Researcher: The target is a Cutibacterium protein annotated as pyrrolo-quinoline quinone, possibly a single domain of it.

Target sequence: MTWRISPNVAWTYDEDGVAVATVPDTQVYRLDSSGGIIWDAVAERPGATTDEIVADVAALIHVPADHICEDVISYLHHLESLGIVIARG

Starting antibody Fv: VH: QVQLVQSGAEVKKPGSSVKVSCKASGYSFAIDTMHWVRQAPGQGLEWIGVIIMQLGLAAYNQKFKGRATITADKSTSTAYMELSSLRSEDTAVYYCARAMVKRRPELIYEEVWGQGTLVTVSS VL: QIQLTQSPSSLSASVGDRVTITCSASSSTYAVYWYQQKPGKAPKAWIYKTSNLQSGVPSRFSGSGSGTDYTLTISSLQPEDFATYYCQQTDKSSSTFGGGTKVEIK

Here is the predicted structure of the unmutated complex.
């Protein structure tokens, strides 16, 4: 399963993280620092696999990848349900 | 700014347990983890485990699984490492190390180590 | 579990020398972290995620590498750089440190 940012969102960065707006429904979602880290892992490597995203996040926060794997996967599916990311599988 | 203060030195008998505390003070970031590492006299560094402070979930070096318990109290910003069934080879300085990450507005990664806690196991 | 081998285990060098310390992993790892430890003191975080200097670390230090081979380089050794340097990696299930490299100033 691979991930990318949806073409149907706009986003902006600020000191607290990232704000994402879905189009056309104009919902605005604010990703906190932990969600912003996962967002960056997807945005910086479009088409990355789930395992690659988990590994990138684990390396950044300095923990074993298996330790955070379930939480990262759950968050990716949450973003998918909001229309923020697209999964291909 | 960010400091870690560990509990004081301990002298233990074989077969007993020790619980070392590590209190963080100062600024807190969005992702906050606490590693536990030990160093036997004249030896290198050995990783014991890590806990994500917000979640209370710990991962362990297999060598210590079953003897080590890492916990956290988010309300007091304190982590604990308990090592049971102590042996003389467990004599070491035990360190906590806090890693904090914030990506916005710019990437900040900060890792700070406690002063160490000497645990001496002697019969 | 990935093992890290540091080379050399110790070295002596003069002020102004270029010093290179290697850290070799038994299999590919995502990144390494470097620590400086002076005698009787706790380790200090020095380089995170392979190449990023921790705040306050002098620009004469650099880190590089990927896969199994990583290096820490001091471009012009200073007297305050006397220390033992450790690398660390964190793989899928665990974390390990290298055996350390003791740097002595002639």
């Amino acid at each position: 399963m691979t991930w990318r940012i949806s073409p149907n969102v706009a986003w902006t960065y600020d000191e607290d993280g990232v704000a994402v707006a879905t189009v056309p429904d104009t919902q605005v979602y604010r990703l906190d620092s932990s969600g912003g880290i996962i967002w960056d892992a997807v945005a910086e490597r479009p088409g990355a696999t789930t395992d690659e995203i988990v590994a990138d996040v684990a390396a950044l926060i300095h923990v074993p990848a298996d330790h955070i794997c379930e939480d990262v996967i759950s968050y990716l599916h949450h973003l998918e349900s909001l229309g923020i990311v697209i999964a291909r599988g | 700014q960010v400091q870690l203060v560990q509990s004081g030195a301990e002298v233990k008998k074989p077969g007993s347990s020790v619980k070392v505390s590590c209190k963080a003070s100062g600024y807190s970031f969005a992702i906050d983890t606490m590693h536990w590492v030990r160093q036997a006299p004249g030896q290198g560094l050995e990783w014991i485990g890590v806990i994500i402070m917000q979640l209370g979930l710990a991962a362990y070096n297999q060598k210590f699984k079953g003897r080590a318990t890492i916990t956290a109290d988010k309300s007091t910003s304190t982590a604990y490492m308990e090592l049971s069934s102590l042996r003389s080879e467990d004599t070491a300085v035990y360190y906590c190390a806090r890693a904090m990450v914030k990506r916005r507005p710019e990437l900040i990664y900060e890792e700070v180590w406690g002063q160490g806690t000497l645990v001496t196991v002697s019969s | 579990q990935i093992q890290l081998t540091q080379s050399p285990s110790s070295l002596s060098a003069s002020v102004g020398d270029r010093v290179t310390i290697t850290c070799s992993a038994s299999s590919s790892t995502y990144a390494v972290y470097w620590y400086q430890q002076k005698p009787g003191k706790a380790p200090k975080a020095w380089i995170y995620k392979t190449s990023n200097l921790q705040s306050g670390v002098p620009s004469r230090f650099s880190g590089s590498g990927s896969g199994t081979d990583y290096t820490l380089t001091i471009s012009s050794l200073q007297p305050e750089d006397f220390a033992t340097y450790y690398c660390q990696q964190t793989d899928k299930s665990s974390s390990t440190f290298g055996g350390g490299t003791k740097v002595e100033i002639k």

Modeller: All structures and binding outcomes here are computed predictions, not measurements.

Researcher: With each chain numbered sequentially, the first step is T to W at position 33 of VH, in CDR-H1. The threonine rests against target V63. What happens?

Modeller: The mutation is predicted to be severely damaging. The variant cannot be placed on the target with confidence, so its contacts are unknown. Tryptophan is probably too large for the space beside V63, and threonine stays.

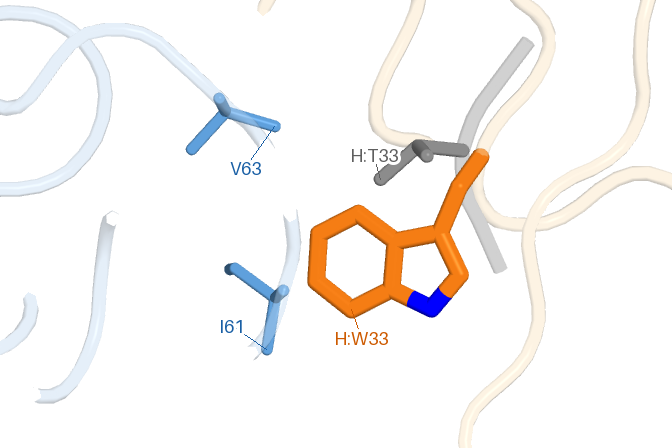
T to W at VH position 33, overlaid on the earlier design's pose, with the old side chain gray, the new one orange and target I61 and V63 blue. These views use one predicted model apiece and draw its polar contacts as dashes; the text goes by what most predictions agree on, which may be fewer bonds.

Researcher: What about K to Y at position 92 of VL? This CDR-L3 lysine makes backbone-to-backbone hydrogen bonds with target A65 and D66.

Modeller: Predicted binding is about the same, so the working design keeps lysine. Tyrosine preserves those bonds and adds packing against both residues, which suggests that the main chain does the useful work here.

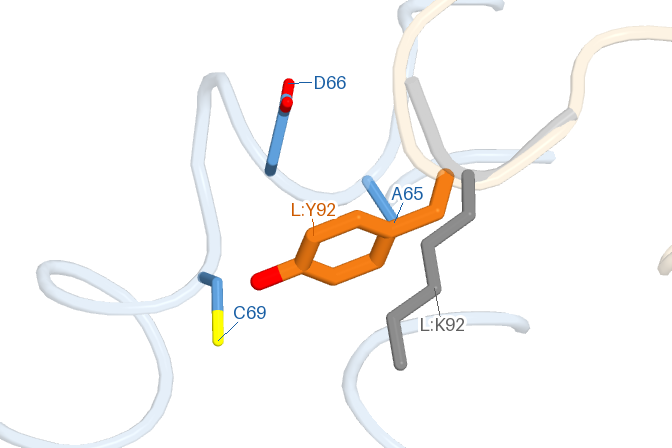
K to Y at VL position 92, beside target A65, D66 and C69.

Researcher: In CDR-H3, VH Y109 hydrogen-bonds to target H62. How does Y to R at position 109 fare?

Modeller: The modelled interaction gets much stronger, and this becomes the working design. Arginine bonds to the backbone of target L60 instead. Elsewhere, VH T33 gains a hydrogen bond to the target I61 backbone, and VH I52 and A59 meet target V63 and P64, respectively. VH R103 loses its salt bridge to target E44, and VH R104 its packing on target Y13 and G17. Arginine's long reach to a backbone carbonyl may help seat the antibody against this stretch.

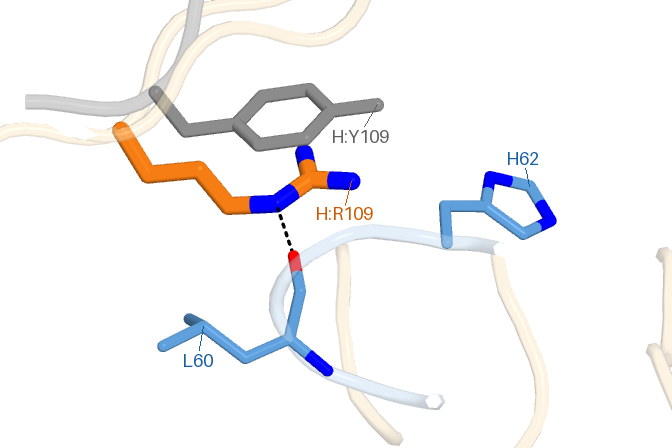
Y to R at VH position 109, with target L60 and H62.

Researcher: The same loop's V101 packs against target I37, L60 and I61. What does V to W at position 101 of VH do?

Modeller: It is expected to reduce affinity sharply, so valine remains. Tryptophan still touches I37 and L60 but loses I61. VH R103 also loses packing on target S33 and G36, and VH P105 on target D14. Although the patch is hydrophobic, the large ring probably pushes the loop out of place.

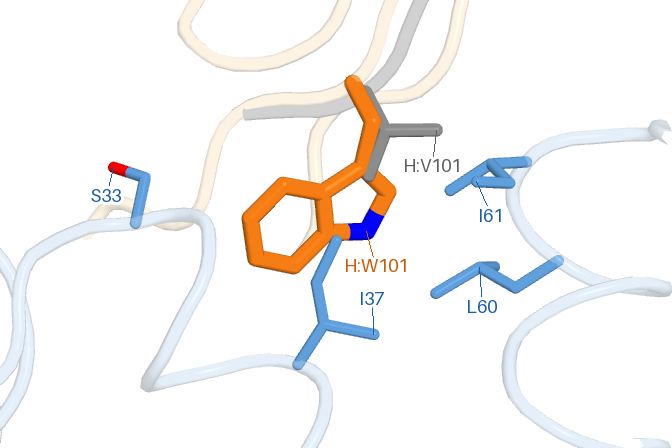
V to W at VH position 101, among target S33, I37, L60 and I61.

Researcher: Next is P to R at position 105 of VH, where the CDR-H3 proline lies against target Y13 and D14.

Modeller: That is predicted to boost binding, and it is carried forward. Arginine keeps the D14 packing, hydrogen-bonds to the Y13 backbone and forms a salt bridge with target E15. Its own backbone also bonds to that of D14, while VH A30 loses contact with target S33. Proline has no backbone NH to donate, so the new main-chain pairing may explain the gain.

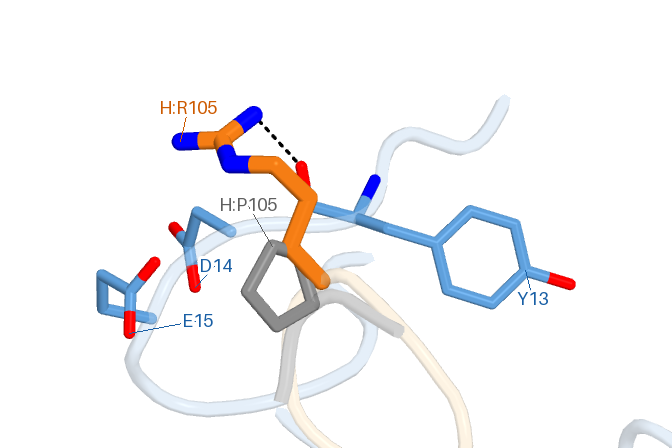
P to R at VH position 105, alongside target Y13, D14 and E15.

Researcher: VL Q88, in CDR-L3, now only grazes target H62. What comes of Q to R at position 88?

Modeller: The modelled interaction is essentially unchanged, and glutamine is retained. Arginine packs against H62 and VH R104 picks up target D16, but VH A59 leaves target P64. These small shifts may cancel out.

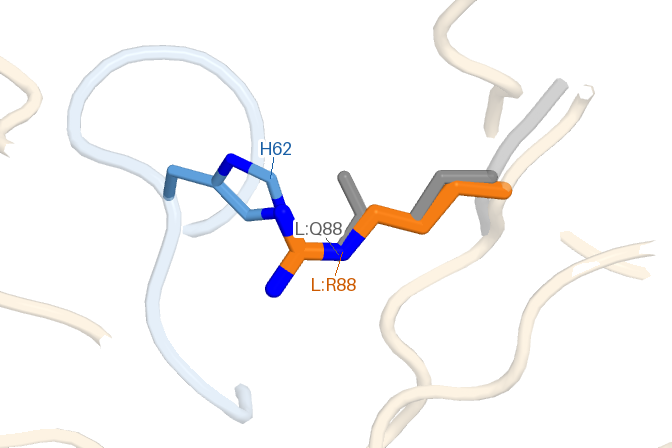
Q to R at VL position 88, near target H62.

Researcher: Consider R to Y at position 105 of VH. The arginine bonds to the backbones of target Y13 and D14, leans on D14 and pairs with the charge of E15.

Modeller: The swap is predicted to be tolerated without a clear gain, so arginine stays. Tyrosine lies against Y13, D14 and E15 and keeps the main-chain bond to D14. The salt bridge therefore looks dispensable, and the backbone pairing that both residues offer is the likelier advantage over proline.

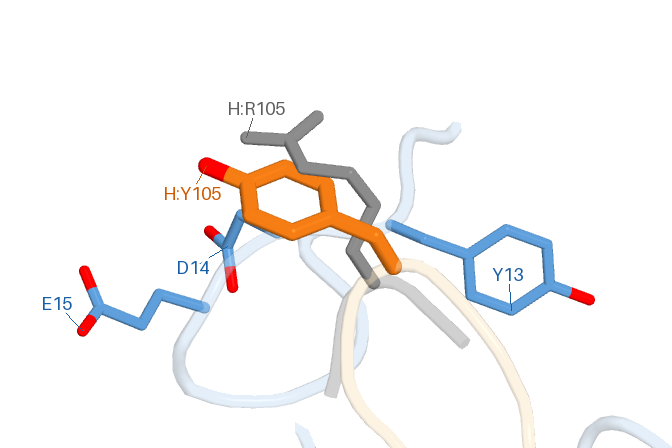
R to Y at VH position 105, with target Y13, D14 and E15.

Researcher: And K to S at position 102 of VH? This CDR-H3 lysine makes only marginal contact with target S33.

Modeller: Expected affinity hardly moves, and the working design keeps lysine. Serine's contact with S33 is just as faint, so this side chain probably contributes little.

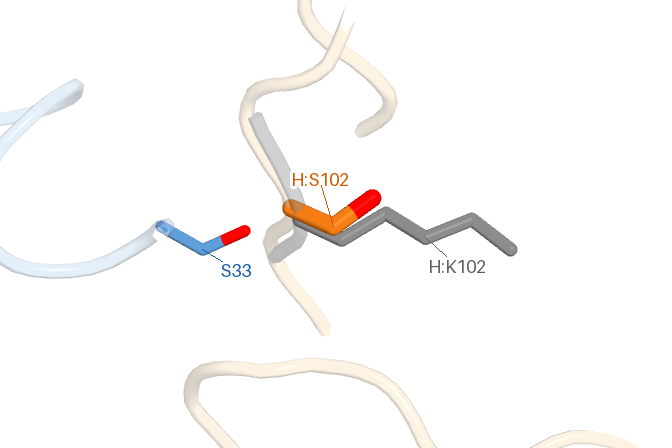
K to S at VH position 102, near target S33.

Researcher: In CDR-H2, the backbone of VH A58 hydrogen-bonds to target H67. What follows from A to L at position 58?

Modeller: Leucine is predicted to diminish binding and is not adopted. The backbone bond to H67 survives, and the contacts do not explain the decline.

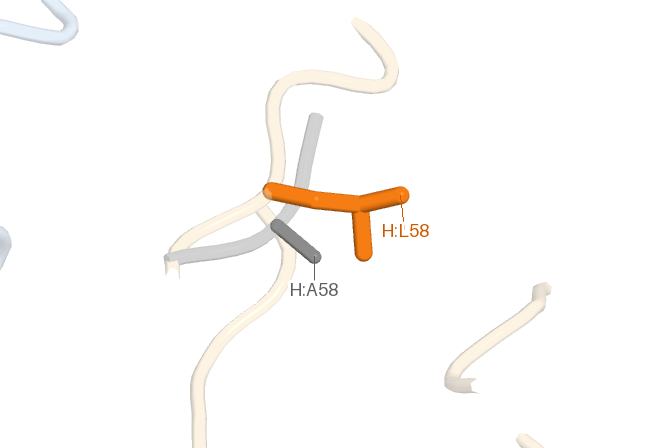
A to L at VH position 58, with no target residue near enough to draw.

Researcher: This step combines two mutations in CDR-H3 of VH: A to V at position 99 and R to G at position 104. The alanine just brushes target I61 and H62, while the arginine rests on target E15.

Modeller: Together they are expected to enhance affinity, and both enter the working design. Valine packs against I61, while glycine only skims target Y13, D14, E15 and G17. Valine may fill a small hydrophobic gap, and glycine may let the loop turn more easily. Neither appears alone, so the credit cannot be assigned.

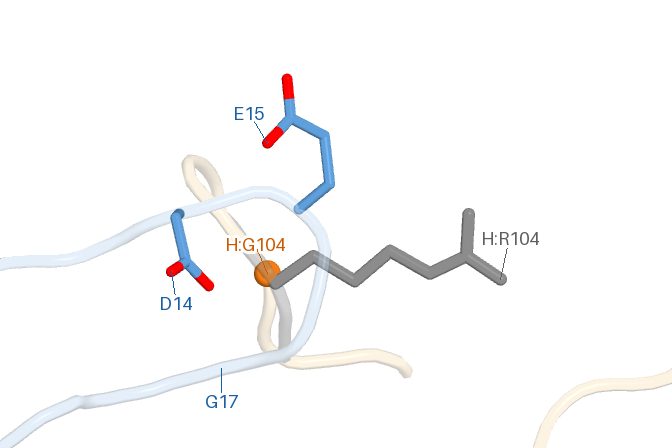
R to G at VH position 104, with target D14, E15 and G17.

Researcher: VH R103, in CDR-H3, forms a salt bridge with target D40, packs against target Y13 and G36, and bonds through its backbone to target S33. What about R to K at position 103?

Modeller: The modelled interaction gets weaker, so arginine is kept. Lysine holds the salt bridge and backbone bond but packs against target I37 and D40 instead of Y13 and G36. VH I31 loses target S33, although VH V101 gains target I37, VH R105 packs against Y13, and VH K102 forms a salt bridge with target D16. Charge alone seems insufficient, and arginine's longer, flat-ended side chain may fit this site better.

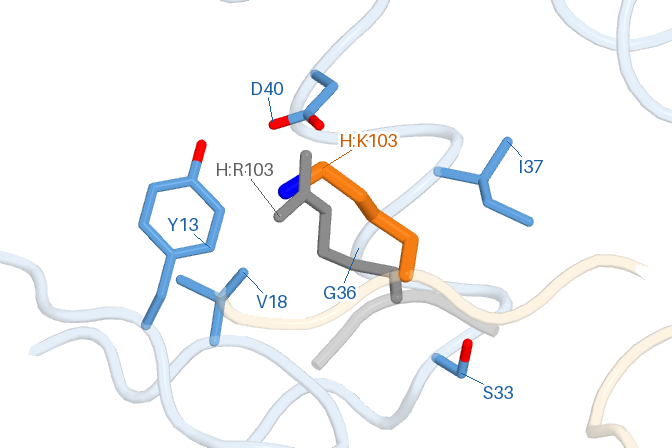
R to K at VH position 103, among target Y13, V18, S33, G36, I37 and D40.

Researcher: VH L57, in CDR-H2, lies against target H67 and bonds to it through the main chain. How does L to E at position 57 compare?

Modeller: It is predicted to be roughly neutral, and leucine stays. Glutamate gives up the packing but keeps the backbone bond, suggesting that the packing is worth little.

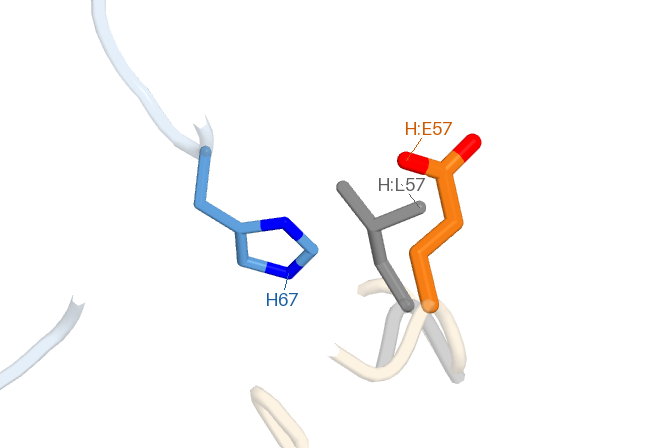
L to E at VH position 57, beside target H67.

Researcher: What about L to S at position 57 of VH, starting from the same leucine contacts with target H67?

Modeller: Predicted binding again holds level, leaving the working design as it is. Serine retains the backbone bond and trades packing for a side-chain hydrogen bond to H67. Such different residues probably fare alike because they share the main-chain contact.

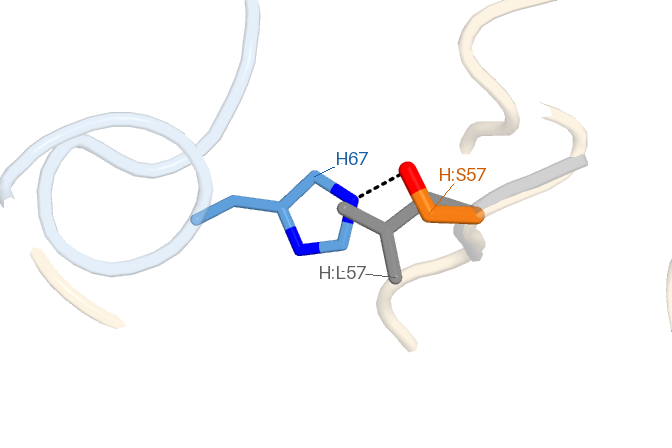
L to S at VH position 57, beside target H67.

Researcher: Back in CDR-H3, take R to F at position 109 of VH. The arginine hydrogen-bonds to the backbone of target L60.

Modeller: Phenylalanine is expected to reduce affinity, so arginine remains. The ring lies against L60 but cannot make that bond. VH T33 loses its bond to the target I61 backbone and VL Y33 its packing on target A59, though VL Q88 gains a hydrogen bond to target H62. Both tyrosine and phenylalanine trail arginine, which points to a need for a donor that reaches the L60 backbone.

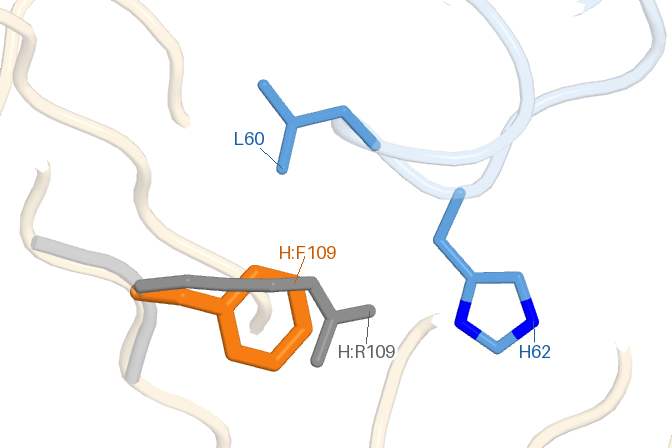
R to F at VH position 109, with target L60 and H62.

Researcher: How about R to N at position 103 of VH? That arginine has the salt bridge to target D40 and contacts with target Y13, S33 and G36.

Modeller: This is predicted to be damaging, and arginine keeps its place. Asparagine touches G36 and hydrogen-bonds to D40, but the salt bridge, Y13 packing and S33 bond are gone. VH I31 shifts from target S33 to S34, VH V101 gains target I37, and VL Y30 bonds to target R45. Like lysine, asparagine fails to pack against Y13, so arginine's value probably lies in engaging Y13 and D40 together.

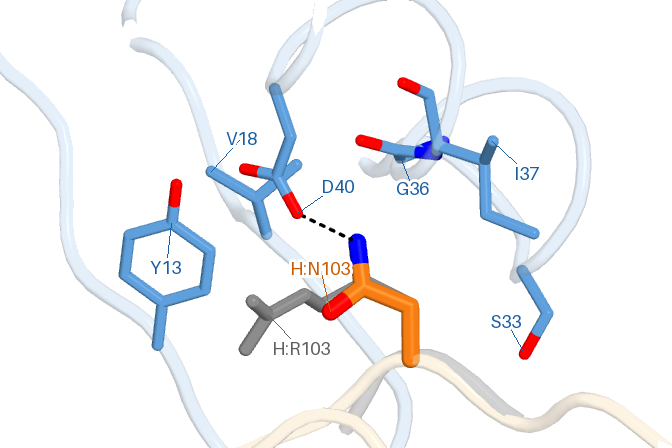
R to N at VH position 103, among target Y13, V18, S33, G36, I37 and D40.

Researcher: Which design ranks highest overall?

Modeller: The working design with four VH mutations: A to V at position 99, R to G at position 104, P to R at position 105 and Y to R at position 109. It is predicted to bind far more strongly than the start, and its interface is modelled with confidence.

Its sequence is: VH: QVQLVQSGAEVKKPGSSVKVSCKASGYSFAIDTMHWVRQAPGQGLEWIGVIIMQLGLAAYNQKFKGRATITADKSTSTAYMELSSLRSEDTAVYYCARVMVKRGRELIREEVWGQGTLVTVSS VL: QIQLTQSPSSLSASVGDRVTITCSASSSTYAVYWYQQKPGKAPKAWIYKTSNLQSGVPSRFSGSGSGTDYTLTISSLQPEDFATYYCQQTDKSSSTFGGGTKVEIK

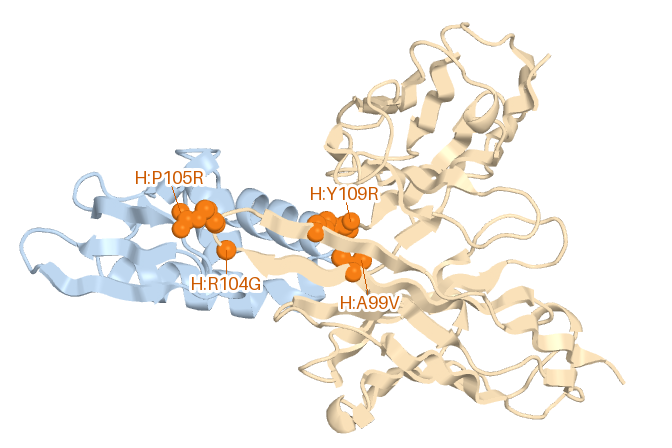
The whole final complex, with the target pale blue, the antibody pale orange and side chains that differ from the start as orange spheres.

Researcher: What does this target want from a binder?

Modeller: The predictions favor a close fit along the target's stretch from A59 to H67. Compact hydrophobic side chains suit it, with VH V101 on target L60 and I61. VH V99 also meets I61, though its benefit is seen only together with VH G104. Target backbone atoms provide hydrogen-bonding partners for VH R109, T33 and H35 and for VL Y33, D91 and K92, while VL T90 bonds to target H62. At VH 109, arginine is preferred to either aromatic residue tried.

On the neighboring patch, the predictions favor arginine at VH 103, spanning target Y13 and D40, and a residue at VH 105 whose backbone can pair with target D14, whether arginine or tyrosine. VH 57 and 102 and VL 88 and 92 tolerate the replacements tried. The changes to avoid are tryptophan at VH 33 or 101 above all, then leucine at VH 58, lysine or asparagine at VH 103, and giving up the arginine at VH 109 for an aromatic ring.